The target is a carboxypeptidase regulatory-like domain-containing protein from Flavobacterium.

Target sequence: MLSLSVACSGDDDNNDVVCTEEARAGLNVTVKDAETAQVLGEGVTVVAADGAYTETLQYLDAPAQFVGAWERAGTYTLTVTAEGYETFTSQPIAVGEDECHVISEIITVQLQPAD

Starting binder: SSEEERRIRRMIRIIFKMLKYLNREMRELERELKSIKDKNSPEAKAIRRELKEISAFIQMLQKMLMQLNQMLQQLQ

Predicted structure:
């Protein structure tokens, strides 16, 4: 019953559409040290921007990742910072949606230690 | 617990609708701003201020949605 391709058009009055009743993160970002492959969490900040909209992704610890864009489609640019690392800026990441939910994007970011 | 689950699902649905509406409004304002020739006009400045307010509200809703989704997963 999950991942149904049911029309969600007409969000204001959506009684005829059957969608799963969970929220999905549009952006799911794992951040790693580019040299050691160690997954990073503490001290890392991940900012996602889509035009005038920005948010700081929230850290989860199981699995260790940064999540956001909950049910918000858009075209996001990520900026990832951490002390001791060069700032990472992504190319645009399209977060799409079907008629019920965003289509989750799974992203791994490699941070380069600063010289 | 079943009643708690239904309440959480209802809140998620409400927030989802709010996010859809706010994102639509933001897109419309962004288009309006793009069409304004004088980027320093009072009109353009007012639109940018409104976009900031909507963005802040969306961020708050995003955090609530994440928390509700985690609560729901714990109940299942």
């Amino acid at each position: 019953m999950l991942s149904l391709s049911v029309a969600c058009s007409g969000d204001d009055d959506n009684n005829d559409v059957v969608c799963t009743e969970e929220a999905r993160a549009g952006l799911n970002v794992t951040v790693k040290d580019a040299e050691t492959a160690q997954v990073l969490g503490e001290g890392v900040t991940v900012v996602a921007a889509d035009g005038a909209y920005t948010e700081t992704l929230q850290y989860l610890d199981a699995p260790a990742q940064f999540v956001g864009a909950w049910e918000r489609a858009g075209t996001y640019t990520l900026t990832v910072t951490a002390e001791g690392y060069e700032t990472f800026t992504s190319q645009p990441i399209a977060v799409g949606e079907d008629e019920c939910h965003v289509i989750s994007e799974i992203i791994t970011v490699q941070l380069q230690p600063a010289d | 617990s079943s009643e708690e689950e239904r309440r959480i699902r209802r809140m998620i649905r409400i927030i989802f609708k709010m996010l859809k509406y706010l994102n639509r409004e933001m897109r419309e304002l962004e288009r309006e701003l793009k069409s304004i020739k004088d980027k320093n006009s009072p009109e353009a400045k007012a639109i940018r201020r409104e976009l900031k307010e909507i963005s802040a509200f969306i961020q708050m809703l995003q955090k609530m949605l994440m928390q509700l989704n985690q609560m729901l997963q714990q109940l299942q």

Structures and outcomes alike are computed, with each effect judged from a predicted interface and nothing measured in a lab.

Trial 1 makes R27N in the starting binder, the initial reference, and predicted affinity is about unchanged. On helix 1, the binder's R27 forms a salt bridge with target D50 and a hydrogen bond to the backbone of target A73, but also lies near the like charge of target R72. Asparagine holds no steady contact, so the lost attraction and the relieved repulsion may roughly cancel.

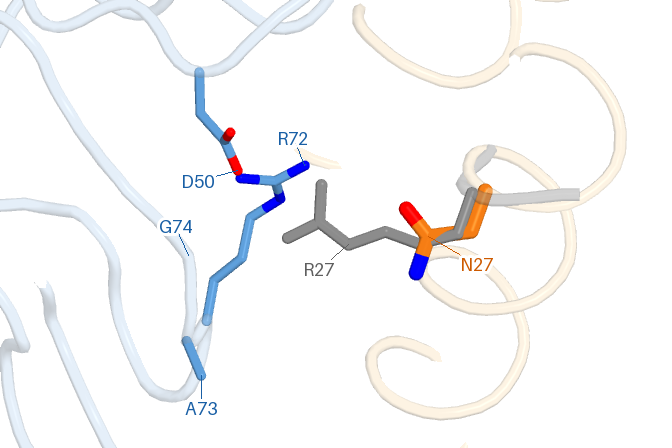
R27N beside target D50, R72 and A73, with the old side chain in gray, the new one in orange and target residues in blue. Here and below, any dashes link polar atoms that lie close in one sampled model; some don't hold up in repeat predictions, and the text doesn't count them.

Trial 2, E30F, is level with the reference by the score. The glutamate on helix 1 hydrogen bonds to the backbone of target A52, whereas phenylalanine rests against G51 and A52 of that loop. Trading a polar contact for packing brings no net gain here.

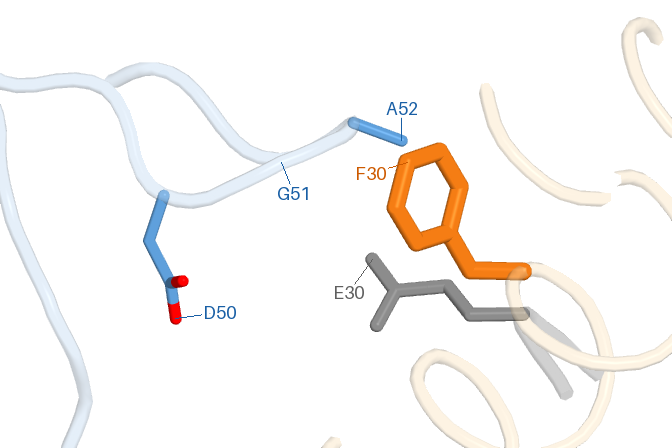
E30F with target D50, G51 and A52.

In trial 3, the calculation is indifferent to I12V. The isoleucine on helix 1 only grazes target E21 and A23, and the smaller valine settles against target E22. One light contact replaces another, and I12 stays.

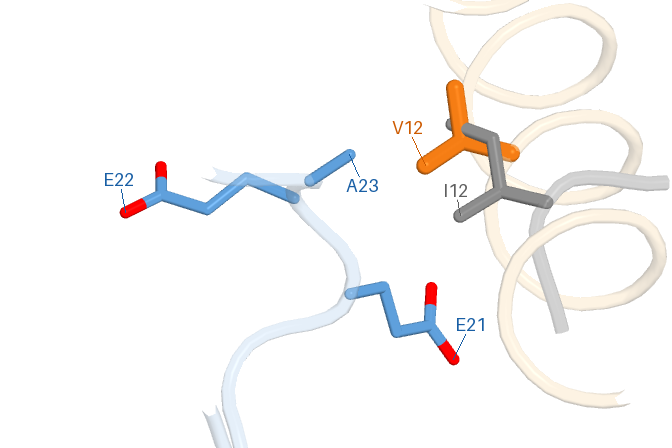
I12V near target E21, E22 and A23.

Trial 4, Q59F, underperforms in silico. The binder's Q59, on helix 2, lies against target Y53 and E55 and hydrogen bonds to the backbone of T54 in the same strand. A phenylalanine side chain cannot make that bond, but the variant has no reliable placement on the target, so the cause is uncertain.

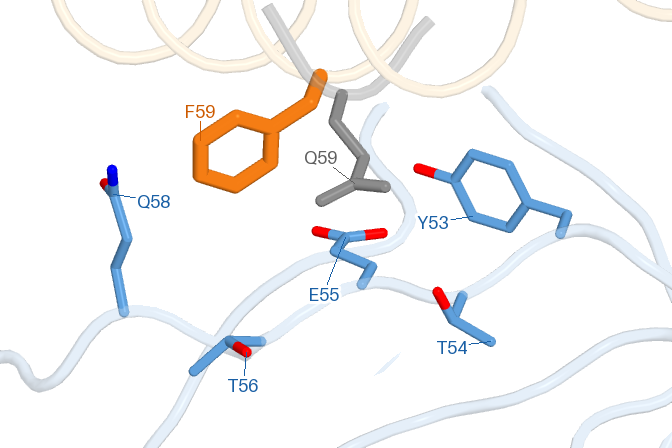
Q59F along target Y53, T54 and E55.

Trial 5 introduces L19W, and predicted affinity is far lower. The leucine on helix 1 makes only glancing contact with target W70, and the variant complex is too uncertain to read. Possibly there is no room for an indole at this position, despite how little the leucine touches.

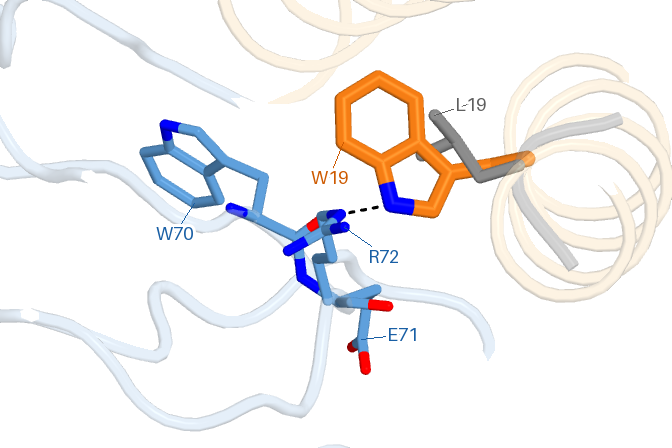
L19W with target W70, E71 and R72.

Trial 6, Q62H, is disfavored by the calculation. From helix 2, the glutamine fits against target A69 and W70 and hydrogen bonds to the backbone of the latter. Histidine yields no dependable binding geometry. Although it is polar, its rigid ring may be unable to follow the path of the flexible amide side chain.

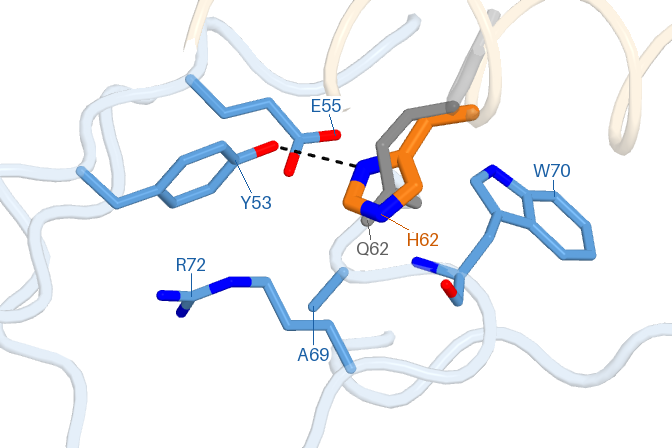
Q62H among target Y53, E55, A69 and W70.

Trial 7, Q70W, performs about like the reference in silico. The binder's Q70 on helix 2 just brushes target L60, and the tryptophan replacing it finds no lasting partner. Elsewhere, binder I12 gains packing against target A23 and binder M26 against target A52, without evident benefit.

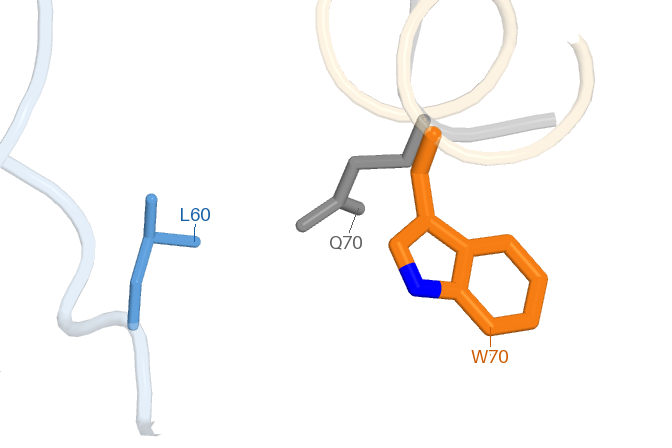
Q70W on the binder, near target L60.

With K17R in trial 8, predicted affinity hardly moves. The lysine on helix 1 scarcely reaches target D11, and arginine keeps the charge without forming a stable contact. The position appears peripheral.

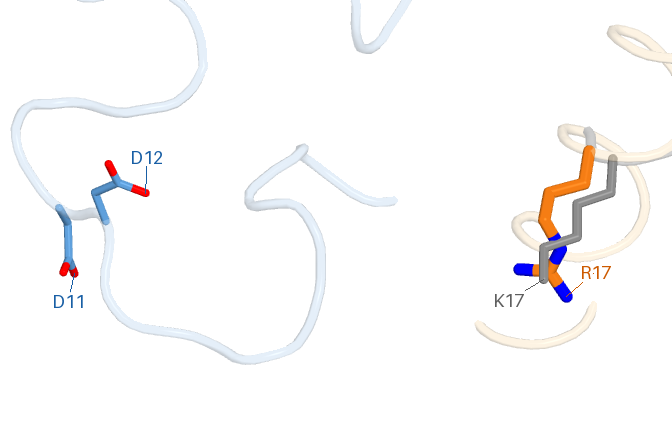
K17R with target D11 and D12.

Trial 9, Q62N, roughly ties with the reference by the score. The shorter amide still touches target W70 but gives up the bond to its backbone, hydrogen bonding instead to target Y53 and E55. These new partners plausibly make up for the loss. Q62 is retained.

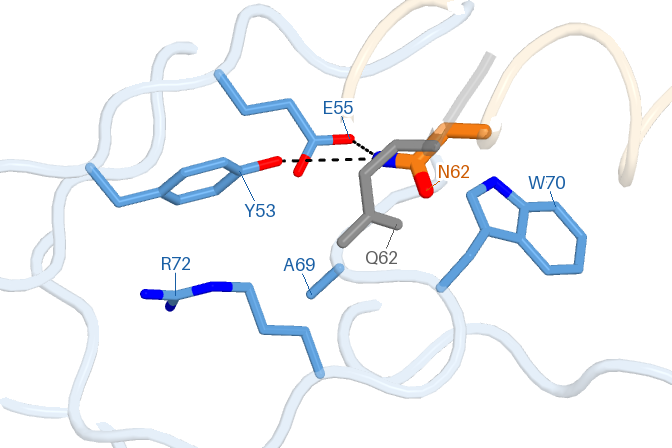
Q62N with target Y53, E55, A69 and W70.

Trial 10 tests Q62F, which is strongly disfavored by the calculation. Phenylalanine removes the amide that bonds to the backbone of target W70, and no trustworthy pose emerges. A rigid, nonpolar ring probably suits this partly polar site poorly.

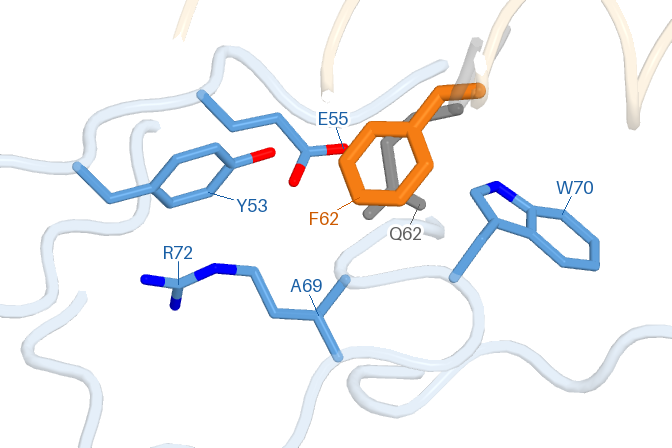
Q62F beside target Y53, A69, W70 and R72.

In trial 11, Q62W is inferior by the score. The glutamine's contacts with target A69 and W70 again give way to an ill-defined complex. Histidine, phenylalanine and tryptophan all lose ground while asparagine holds it, suggesting that the site prefers an amide to a ring. Size alone does not explain the order, since phenylalanine costs more than tryptophan.

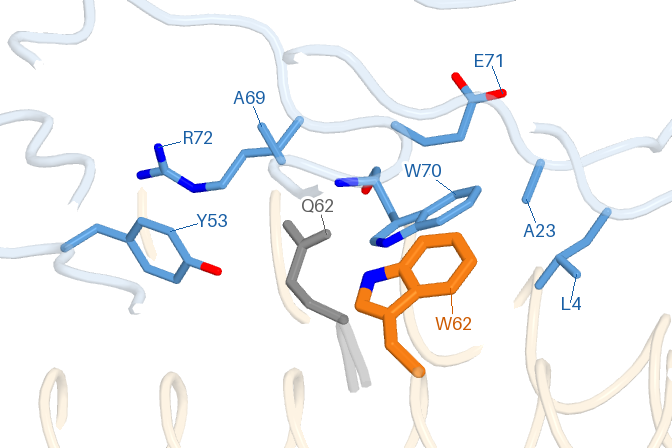
Q62W among target A23, Y53, A69, W70 and R72.

Trial 12, N69Q, outperforms the reference in silico by a wide margin. The asparagine on helix 2 already sits against target A23 and W70. Glutamine keeps both contacts and adds a hydrogen bond to the backbone of target A23, probably because the extra methylene brings the amide within reach. Binder Q62 also gains a bond to the backbone of target A69. The N69Q variant replaces the starting binder as the reference.

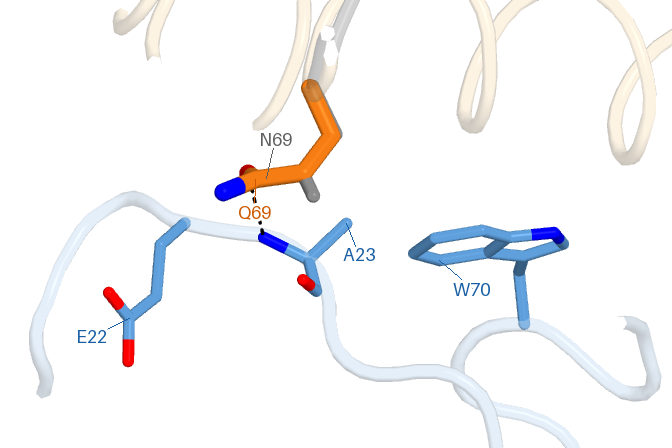
N69Q with target E22, A23 and W70.

Trial 13 adds M66F, and predicted affinity is higher. Methionine, about a turn from Q69 on the binder's helix 2, contacts target Q58 and W70. Phenylalanine retains these and extends to target L60 and V67, while binder I12 picks up packing against target A23. The broad ring seems to cover this largely hydrophobic patch more fully than the slender thioether. N69Q/M66F becomes the reference.

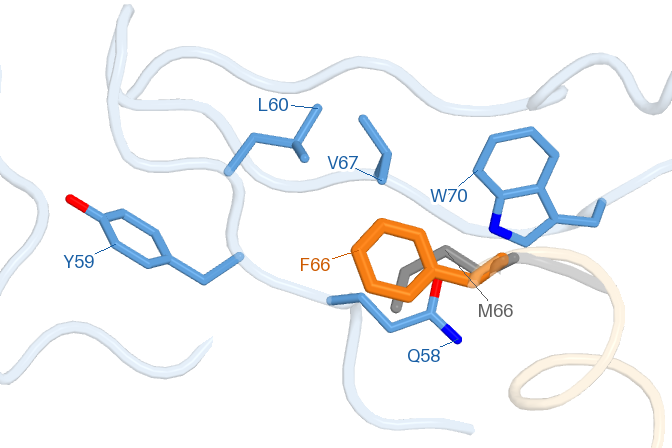
M66F with target Q58, L60, V67 and W70, the old binder laid onto the new pose.

Trial 14, K63R, is neither favored nor disfavored by the calculation. Lysine and arginine alike only skim target Q58 from helix 2, so exchanging one long cation for another changes little. K63 stays.

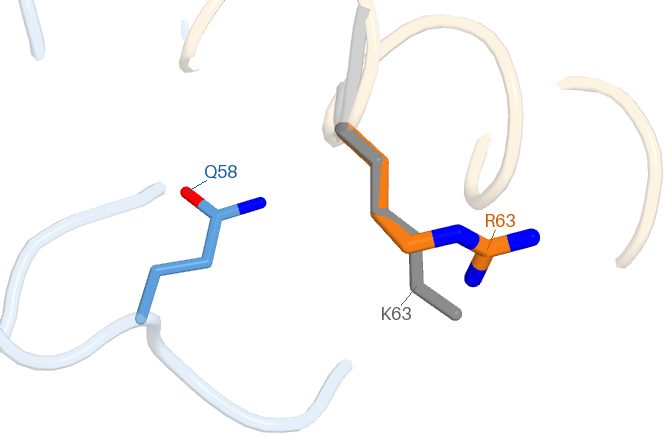
K63R near target Q58.

In trial 15, Q70F leaves predicted affinity about where it is. The glutamine's marginal contact with target L60 gives way to a ring with no consistent partner. As with tryptophan at this binder position, the added hydrophobic surface appears to go unused.

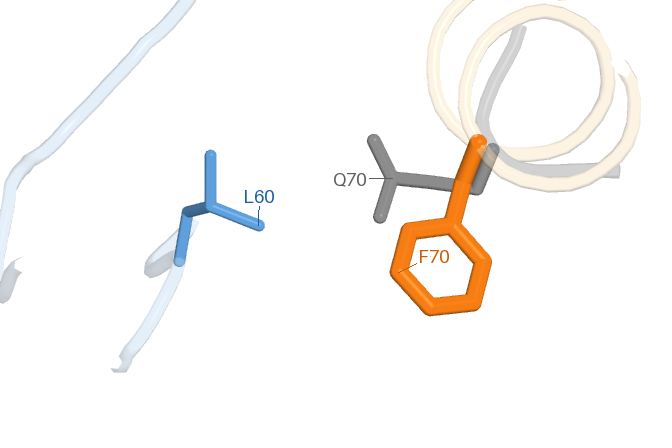
Q70F on the binder, with target L60.

Trial 16, F66I, is far inferior by the score. Of the phenylalanine's contacts with target Q58, L60, V67 and W70, isoleucine keeps only the last. Helix 1 is affected too: binder R9 loses its bond to the backbone of target E21, and binder I12 loses its packing against target E22 and A23. New contacts from binder F16 and M26 do not compensate. Hydrophobicity alone seems insufficient, as the short, branched side chain lacks the reach of phenylalanine or methionine. F66 is kept.

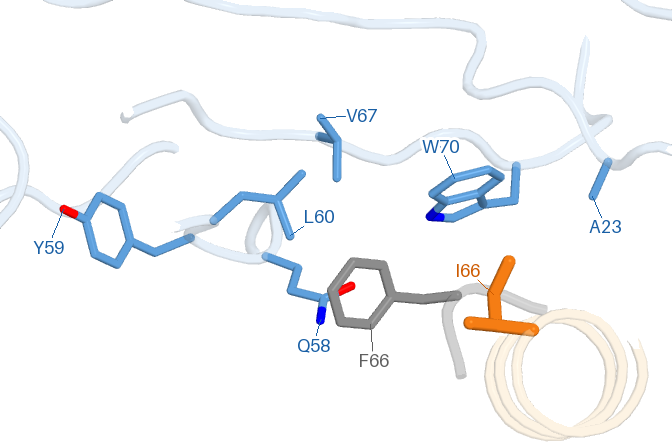
F66I among target Q58, L60, V67 and W70.

Trial 17, Q59V, roughly matches the reference in silico. Valine drops the hydrogen bond to the backbone of target T54, but stays against target Y53 and also touches target E55. That bond therefore looks dispensable, and the loss with Q59F may owe more to bulk, although it arises on an earlier reference. Q59 remains.

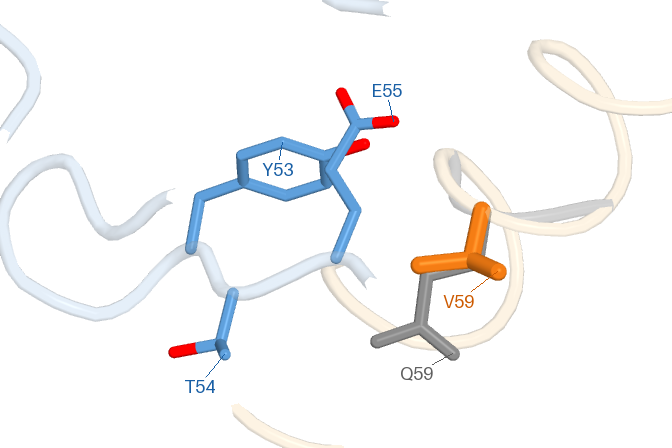
Q59V along target Y53, T54 and E55.

The best design overall is M66F/N69Q, with a confidently modelled interface and a predicted affinity far higher than that of the starting binder.

Final binder: SSEEERRIRRMIRIIFKMLKYLNREMRELERELKSIKDKNSPEAKAIRRELKEISAFIQMLQKMLFQLQQMLQQLQ

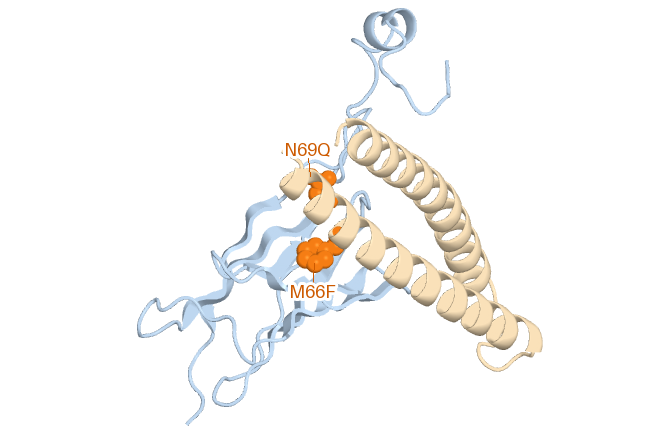
The whole final complex, with the target in pale blue, the binder in pale orange and the M66F and N69Q side chains as orange spheres.

The predictions favor a binder that presents one helical face to target W70 and its surroundings, through binder positions 62, 65, 66 and 69. Position 69 does better with glutamine, long enough to bond to the backbone of target A23. Position 66 does best with phenylalanine, spanning target Q58, L60, V67 and W70. Position 62 takes an amide, either glutamine or asparagine. Binder L65 lies against target A23 and W70, and salt bridges join binder R13 to target E21 and binder K20 to target E97, though no substitution tests these.

The calculation disfavors rings at binder position 62, phenylalanine at 59, tryptophan at 19 and isoleucine at 66. The substitutions tried at binder positions 12, 17, 27, 30, 63 and 70 make little difference, as does valine at 59. What the predictions reward on this target is a closer fit from side chains already engaged around its W70.